# Antibody recognition of a bacterial cupin domain

A glutamate on a surface loop was the most distinctive residue of the site, surrounded by side chains from the antibody's light chain. Beside it lay strands rich in both acids and arginines, which faced the heavy chain. The target was a bacterial cupin domain-containing protein, and the binder an antibody Fv. All structures and binding effects described here were model predictions, and experiments might show otherwise.

Target sequence: MKEITDGGYLELVSEFEVAGGGLVDPHSHPTHEFYYVTSGRGLMTIDGEEREIAQGDLVHIPPNLVHSLRPVSEHAPIHCFCFAVGLAGTNAVDYTNH

Starting antibody: VH: QVHLQQSGAELMKPGASVKISCKATGYTLTDFFMEWVKQRPGHGLEWLGEINPKYGTAHYNEKFKGKATFTTDTSSNTAYMQLSSLTSEDSAVYYCSRMPLVTDKVYWGQGTSVTVSS VL: DIVMTQATPSIPVTPGESVSISCRSNKSLLNDNGNNALYWFLQRPGQSPRLLIFRASNRASGVPDRFSGSGSGTAFTLRISRVEAADVGIYFCLQDMQVPLTFGAGTKLELK

Predicted complex (target, then binder):
Amino acid sequence: MKEITDGGYLELVSEFEVAGGGLVDPHSHPTHEFYYVTSGRGLMTIDGEEREIAQGDLVHIPPNLVHSLRPVSEHAPIHCFCFAVGLAGTNAVDYTNH
Amino acid sequence: QVHLQQSGAELMKPGASVKISCKATGYTLTDFFMEWVKQRPGHGLEWLGEINPKYGTAHYNEKFKGKATFTTDTSSNTAYMQLSSLTSEDSAVYYCSRMPLVTDKVYWGQGTSVTVSS
Amino acid sequence: DIVMTQATPSIPVTPGESVSISCRSNKSLLNDNGNNALYWFLQRPGQSPRLLIFRASNRASGVPDRFSGSGSGTAFTLRISRVEAADVGIYFCLQDMQVPLTFGAGTKLELK
């Protein structure tokens, strides 16, 4: 199975939910990160630019841009499928190149 | 900087249709949902529904389904609401609003008066 | 639909008085995260509504601290201390706990 992923890899595959009044705190990391909104609505901030995101959106977070997310609705939390893409090569790209 | 500019007052006959515009400046229309609100004396404020301008998908208050239709033109950064089959009950002031209520950055258009007379 | 009730349609005031405006809902507006989906707006004569209070008790930017919101669940109060002439208008509550969004009928604040 390592051979299947050696040409490039997913660094992170996760699901998360932000309940009303919650916040994904502003932060950054050196990967391409993607949020696919599976339900709800949120206010997404990337590099200081705000926009609403909603079910069906695929949000691209470029490397090293500060980003945060909070639900816009008290009745619908936001739920996302999330993944990050590391650059081609071995597992060392994620931790030895930081 | 964010501003919502609505079209002017309309004097209409029963049975006609009217289309109200809401031009956004200071932000990209597709970045936020747009809400529509009706105000009549004695009936207060009524939420008509909302549209996601990115996909053109609208959610209507069931009470106004079939009466109001929301559209957008992203090239002109403008939202529209059409009212069909006008009656005297449609005489009101109509507002567009950008209301992500998680923040205090809430913006309303100046309102558009629609008068339906026999 | 969530029904929002503002039982008092009009309150006459003299500048310098304090006043309380009530809003009740027929269903709880308290969400699982402990926030109340209750908002207060002021509409001055001839103007569009302006947000005063969000999530029951948080003042919007530029709103004087003589405005305060309180309450939870199904009963909410907007308090205005030291009322000024500029405070006249209609005060609406709005719920965002459930679609359709619904407003109270409003409470008009008038000078005596």

Numbering is sequential along each chain. The prefixes H: and L: mark the antibody's heavy and light chains, while target residues, such as that glutamate, Glu74, have none. Each variant was built on the baseline, the best design up to that point.

## 1. H:Asp31→Lys, H:Lys105→Asp and L:Ala37→Arg

This variant was predicted to bind far more weakly, and its placement was uncertain. In the baseline, H:Asp31 in CDR-H1 formed a salt bridge with Arg51, H:Lys105 in CDR-H3 formed one with Glu50, and L:Ala37 lay against Glu74. The charge reversals plausibly turned attraction into repulsion.

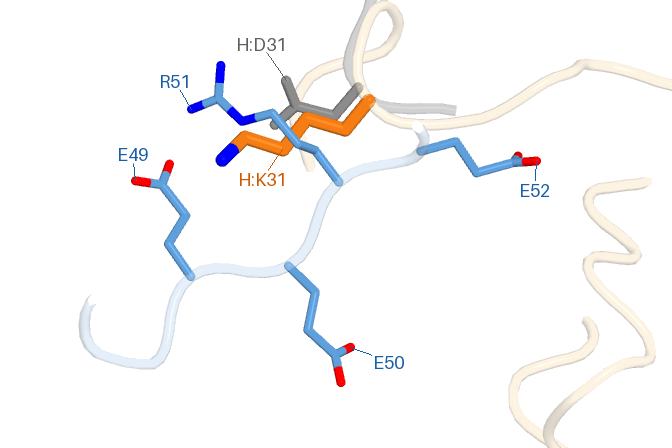
H:Asp31→Lys laid onto the baseline pose near Glu50, Arg51 and Glu52, with the old side chain gray, the new one orange and target residues blue. Each close-up shows one of several predicted models, with close polar atoms joined by dashes; only those that persist from model to model count as bonds in the text.

## 2. H:Tyr55→Arg

This CDR-H2 mutation was predicted to strengthen binding. Tyrosine had rested against Asp57 and hydrogen-bonded to it. Arginine formed a salt bridge instead, also lying against Gly56 and hydrogen-bonding to its backbone. A long, cationic donor apparently suited this carboxylate better, and the variant became the baseline.

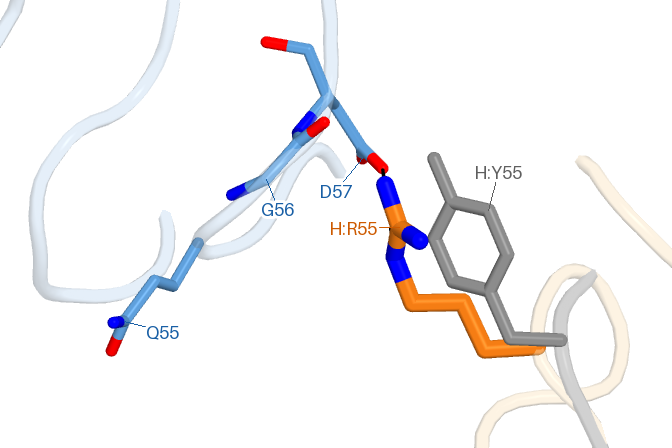
H:Tyr55→Arg beside Gln55, Gly56 and Asp57.

## 3. L:Asn31→Glu and L:Asn35→Lys

Weaker binding was predicted for this CDR-L1 pair, which was discarded. Both asparagines had hydrogen-bonded to Glu74. The glutamate touched Glu74 and His75 without such bonds, and the lysine found no lasting partner. L:Asn33 gained a bond to Glu74, apparently too little to compensate.

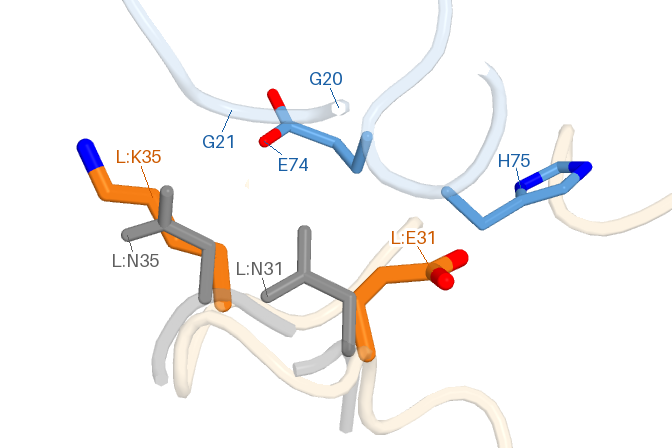
L:Asn31→Glu and L:Asn35→Lys near Gly21, Glu74 and His75.

## 4. L:Asn33→Lys and L:Gln98→Asn

The variant was predicted to bind more tightly and became the baseline. The lysine stayed against Gly21 but lacked the asparagine's hydrogen bond to the Gly20 backbone. L:Asn98 grazed His75, where glutamine had made no stable contact, and L:Arg55 lost its salt bridge with Glu74. These contacts did not explain the gain.

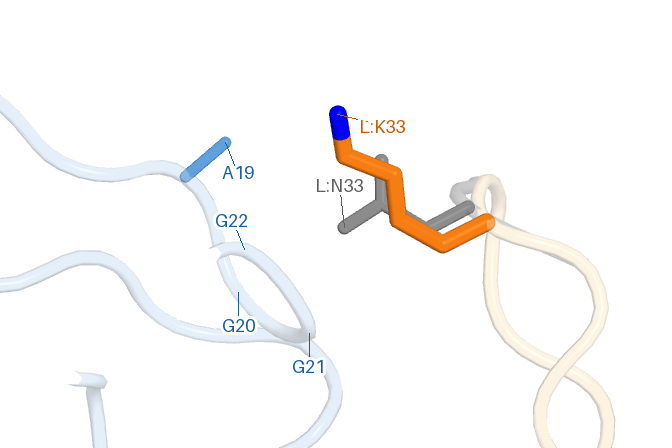
L:Asn33→Lys beside Gly20, Gly21 and Gly22.

## 5. H:Val106→Asn

Predicted binding was essentially unchanged. Neither side chain at this CDR-H3 position engaged the target steadily, although neighbouring H:Lys105 lost its salt bridge with Glu50. The baseline kept valine.

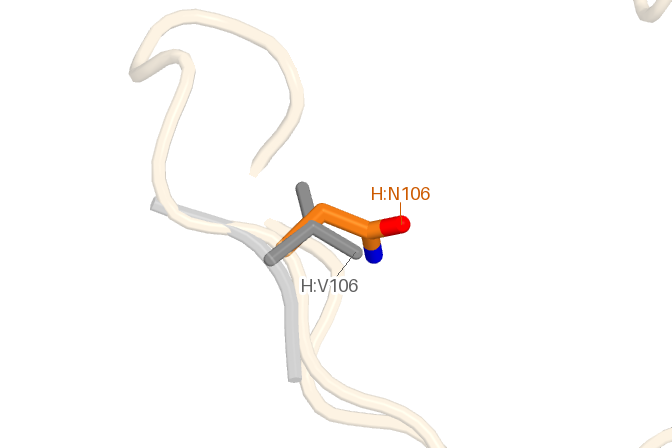
H:Val106→Asn, with no target residue close enough to be drawn.

## 6. H:Arg55→Tyr and L:Asn31→Asp

Together these were predicted to weaken binding greatly. Tyrosine hydrogen-bonded to Gly56 and Asp57 but gave up the salt bridge, undoing variant 2. Aspartate replaced a hydrogen-bond donor with a negative charge beside Glu74. Both probably contributed, despite new bonds to Glu74 from L:Tyr39 and L:Arg55. The baseline stood.

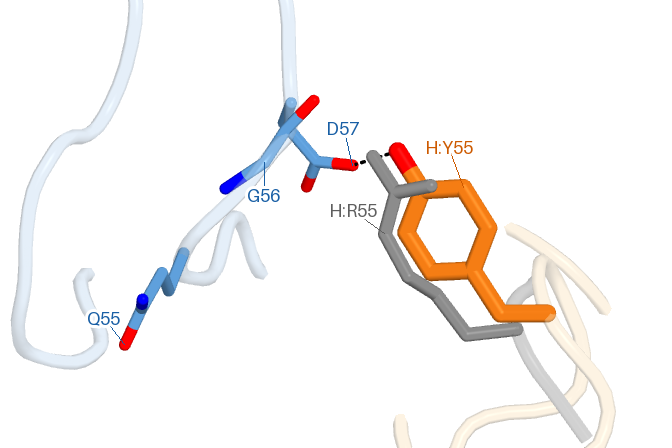
H:Arg55→Tyr beside Gly56 and Asp57.

## 7. H:Phe33→Arg, H:Thr103→Leu and L:Tyr39→Asn

The variant was predicted to bind much more weakly and was dropped. No reliable pose emerged. H:Phe33 had lain against Arg41, Glu52 and Ala54, H:Thr103 against Leu43, and L:Tyr39 at the fringe of Glu74. Replacing the ring with a positive charge near Arg41 was one possible cause.

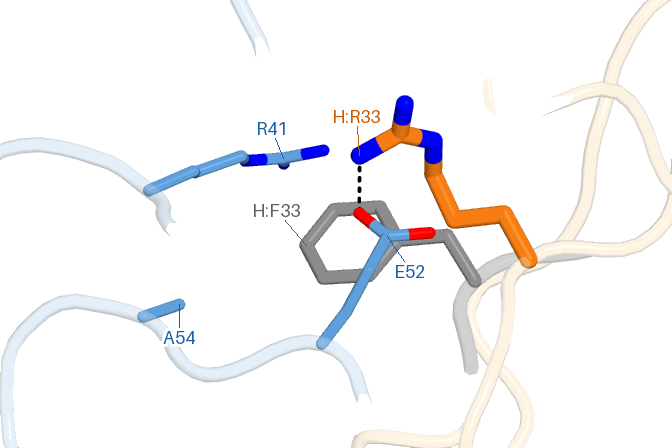
H:Phe33→Arg with Arg41, Glu52 and Ala54.

## 8. H:Phe32→Tyr, H:Val102→Ile and L:Asn31→Met

Predicted binding fell sharply, leaving the baseline in place. Tyrosine hydrogen-bonded to Glu50 but lost phenylalanine's packing along Glu50, Arg51 and Glu52. Isoleucine kept Arg70 and Val72 while exchanging Leu43 for Glu74, and methionine touched Glu74 without hydrogen-bonding. H:Pro100 and H:Thr103 also lost contact, suggesting a poorer fit across the strands.

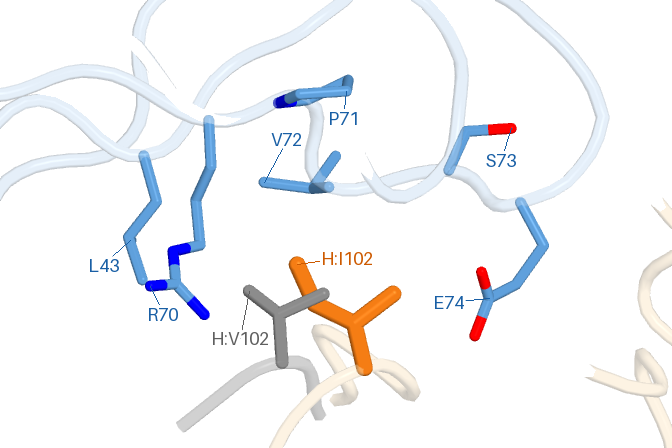
H:Val102→Ile among Leu43, Arg70, Val72 and Glu74.

## 9. H:Phe32→Leu, H:Phe33→Val and H:Thr103→His

These mutations were predicted to weaken binding severely and were not kept. The complex could not be modelled with confidence. Smaller aliphatic side chains may have failed to cover the surface around Glu52 as the rings had, though histidine near Leu43 could also have interfered.

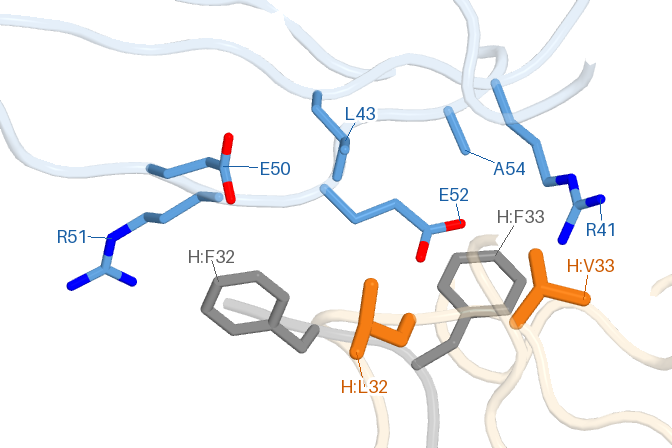
H:Phe33→Val and H:Phe32→Leu near Arg41, Glu50, Arg51 and Glu52.

## 10. H:Glu50→Arg and H:Lys105→His

Far weaker binding was predicted, with no dependable pose. H:Glu50 had paired with Arg41, and H:Lys105 with the target's Glu50. Arginine would be expected to repel the first partner, while a short, mostly neutral histidine would serve the second poorly. The baseline was retained.

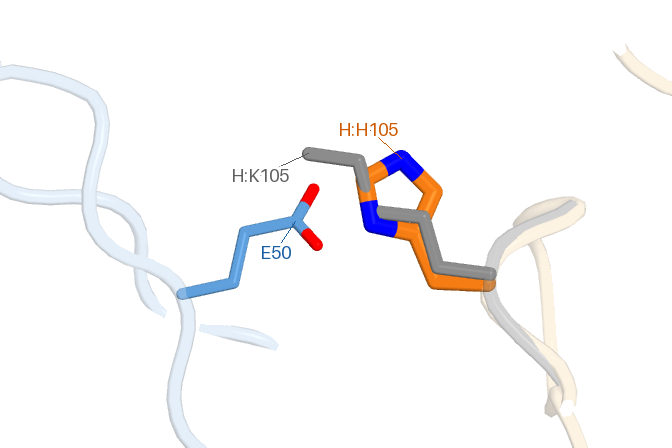
H:Lys105→His laid onto the baseline pose beside the target's Glu50.

## 11. H:Arg55→Ala, H:Pro100→Tyr and L:Asn31→Asp

This combination was predicted to bind far more weakly and was set aside. Its position on the target was unresolved. Alanine could not maintain the salt bridge to Asp57, tyrosine added bulk where proline had met Glu52, and aspartate risked repelling Glu74. Their effects could not be separated.

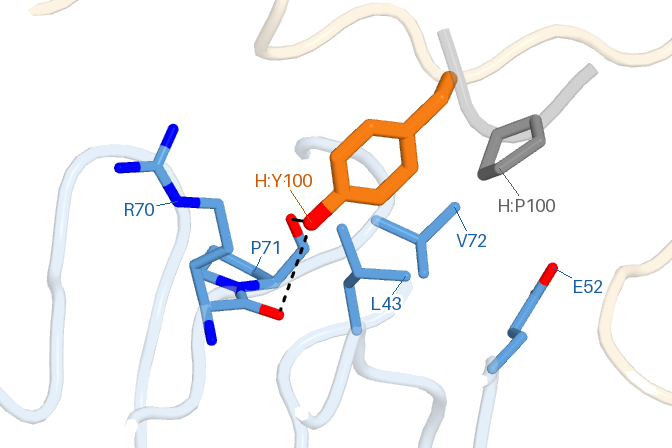
H:Pro100→Tyr near Leu43, Glu52 and Arg70.

## 12. H:Pro100→Arg, L:Arg55→Trp and L:Asn98→Pro

The variant was predicted to bind more weakly and was not adopted. Tryptophan in CDR-L2 lay against Glu74 and removed a positive charge near Arg70, but H:Arg100 lost proline's contact with Glu52 and approached Arg41. One repulsion thus seemed to replace another. L:Pro98, like asparagine, only brushed His75.

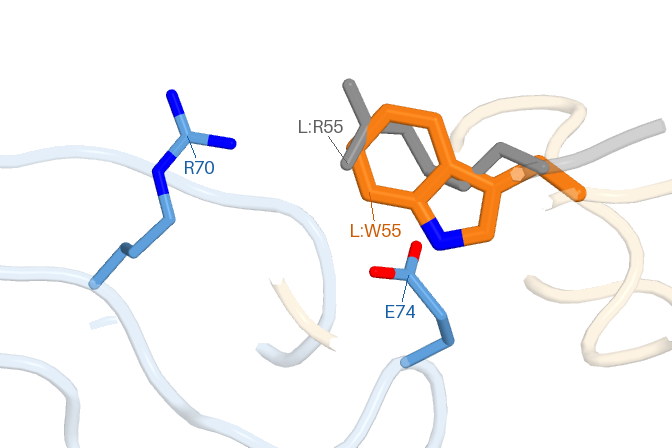
L:Arg55→Trp beside Arg70 and Glu74.

## 13. H:Asp31→Glu, H:Phe33→Leu and L:Asn31→Ile

A large loss of binding was predicted, and no trustworthy pose was found. Glutamate preserved the charge near Arg51, but leucine removed the ring beside Arg41, and isoleucine's side chain could not hydrogen-bond to Glu74. The latter two seemed the likelier causes. The baseline remained.

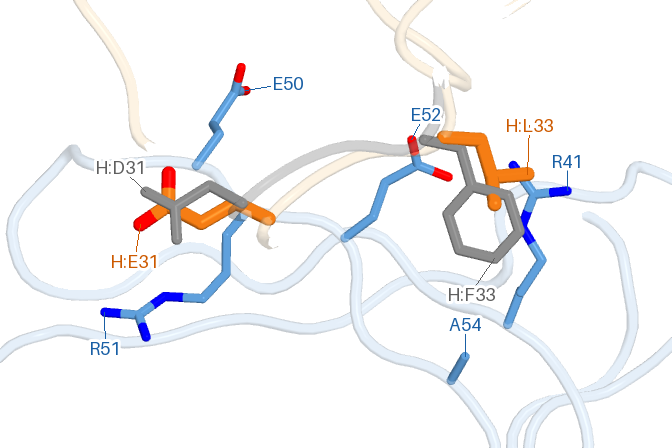
H:Phe33→Leu and H:Asp31→Glu laid onto the baseline pose near Arg41, Arg51 and Glu52.

## 14. H:Val102→Ser and H:Lys105→Asn

This CDR-H3 pair was predicted to weaken binding greatly and was discarded. Serine gained backbone-mediated hydrogen bonds with Arg70, Pro71 and Val72 but lost valine's packing against Leu43 and Arg70. Asparagine reduced the Glu50 salt bridge to a hydrogen bond. Added polar bonds, which must compete with water, apparently could not replace nonpolar contact and charge pairing.

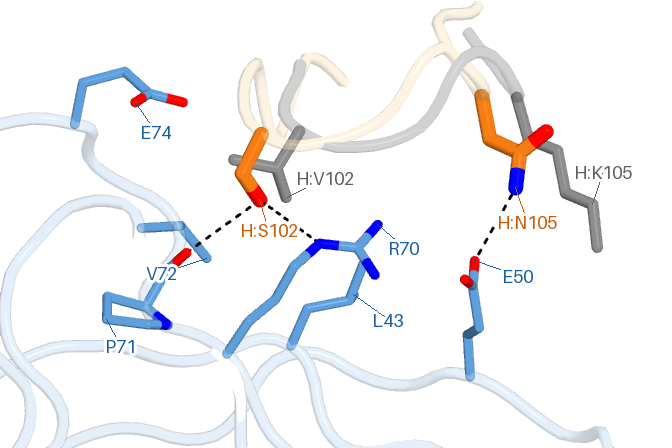
H:Val102→Ser and H:Lys105→Asn with Leu43, Glu50, Arg70 and Val72.

## 15. H:Asp31→Gly and H:Phe33→Lys

The variant was predicted to bind much more weakly, with an uncertain pose, so the baseline stayed. Glycine removed the side chain facing Arg51, and lysine replaced a ring with a cation near Arg41. The backbone at both positions had hydrogen-bonded with Glu52, an arrangement these flexible residues may have loosened.

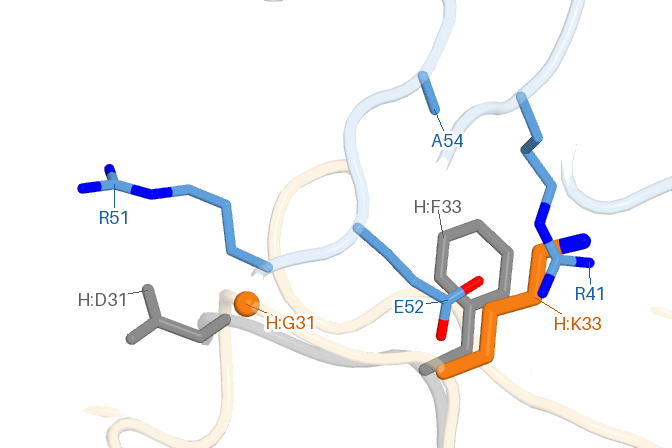
H:Phe33→Lys and H:Asp31→Gly laid onto the baseline pose near Arg41, Arg51 and Glu52.

## 16. H:Asp31→Val, H:Val102→Ile and H:Thr103→Asp

Predicted binding dropped steeply, and the mutations were abandoned. H:Val31 preserved the contacts with Arg51 and Glu52, which pointed suspicion toward CDR-H3. There isoleucine again lost Leu43, while aspartate kept threonine's contact with Leu43 but brought a like charge close to Glu50.

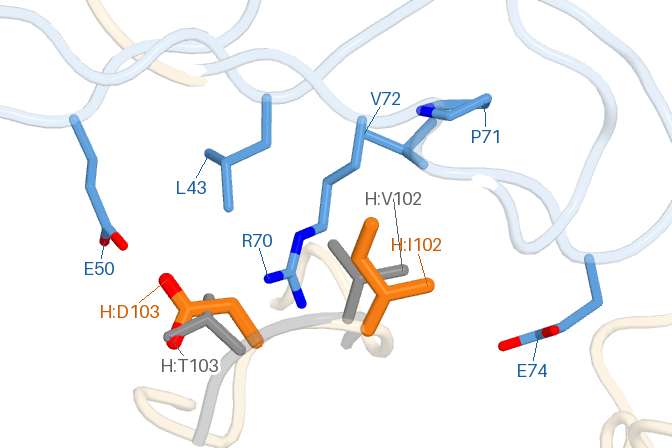
H:Val102→Ile and H:Thr103→Asp near Leu43, Glu50, Arg70 and Val72.

## 17. H:Asp31→His, L:Met97→Arg and L:Val99→Gly

These mutations were predicted to strengthen binding and were carried forward. Histidine retained the Arg51 packing and the backbone bond with Glu52. In CDR-L3, arginine stayed against His75, hydrogen-bonding through its side chain where methionine had used its backbone. Position 99 remained out of steady contact. L:Leu29 and L:Asn31 newly engaged His75, so a closer fit there may have helped, though no mutation could be credited alone.

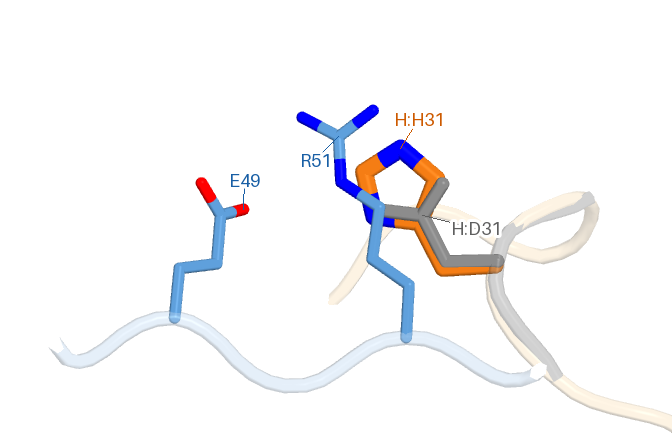
H:Asp31→His beside Glu49 and Arg51.

## 18. L:Leu29→Phe, L:Leu30→Arg and L:Asn31→Phe

The variant was predicted to bind more weakly and was not kept. Position 29 lost its backbone bond to His75, and position 30 its glancing contact. L:Phe31 touched His75 but no longer bonded to Glu74, while L:Lys33 left Gly21 and Gly22. The bulkier CDR-L1 seemed to fit both target loops less well.

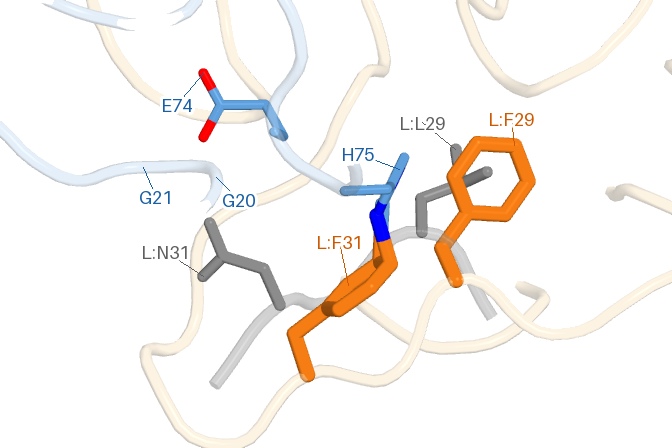
L:Asn31→Phe and L:Leu29→Phe near Gly21, Glu74 and His75.

## The resulting design

Variant 17 was the best overall, carrying H:Asp31→His, H:Tyr55→Arg, L:Asn33→Lys, L:Met97→Arg, L:Gln98→Asn and L:Val99→Gly. It was predicted to bind far more tightly than the starting antibody, with a confidently modelled interface.

Final antibody: VH: QVHLQQSGAELMKPGASVKISCKATGYTLTHFFMEWVKQRPGHGLEWLGEINPKRGTAHYNEKFKGKATFTTDTSSNTAYMQLSSLTSEDSAVYYCSRMPLVTDKVYWGQGTSVTVSS VL: DIVMTQATPSIPVTPGESVSISCRSNKSLLNDKGNNALYWFLQRPGQSPRLLIFRASNRASGVPDRFSGSGSGTAFTLRISRVEAADVGIYFCLQDRNGPLTFGAGTKLELK

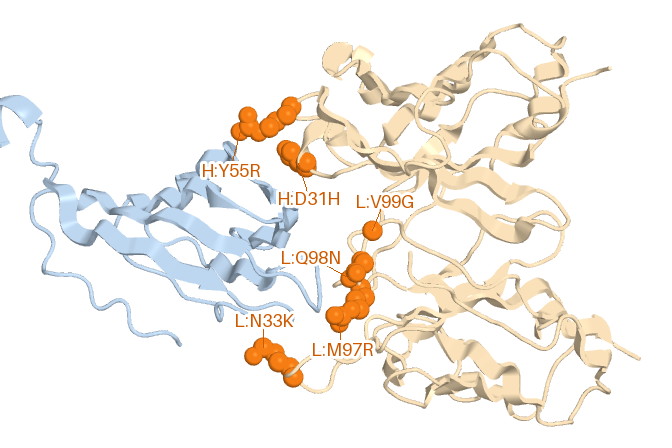
The final complex, with the target pale blue, the antibody pale orange and side chains that differ from the start as orange spheres.

## What the target asks of a binder

On the strands, the predictions favored phenylalanines at H:32 and H:33, proline at H:100 beside Glu52, and a compact valine at H:102 against Leu43, Arg70 and Val72. Complementary charges accompanied this packing: H:Glu50 for Arg41, H:Lys105 for Glu50, and H:Arg55 for Asp57, the only gain traced to a single mutation. H:31 did not need an acid, since histidine preserved the backbone bond to Glu52.

At Glu74 they favored neutral hydrogen-bond donors, L:Asn31 and L:Asn35. The best design also placed L:Arg97 against His75 and L:Lys33 along Gly21 and Gly22.

They disfavored acids beside Glu74 or Glu50, cations beside Arg41, and loss of the CDR-H1 rings. Every variant that replaced H:Phe33, H:Val102 or L:Asn31 was predicted to bind more weakly, but each carried other mutations, so these preferences remained inferences.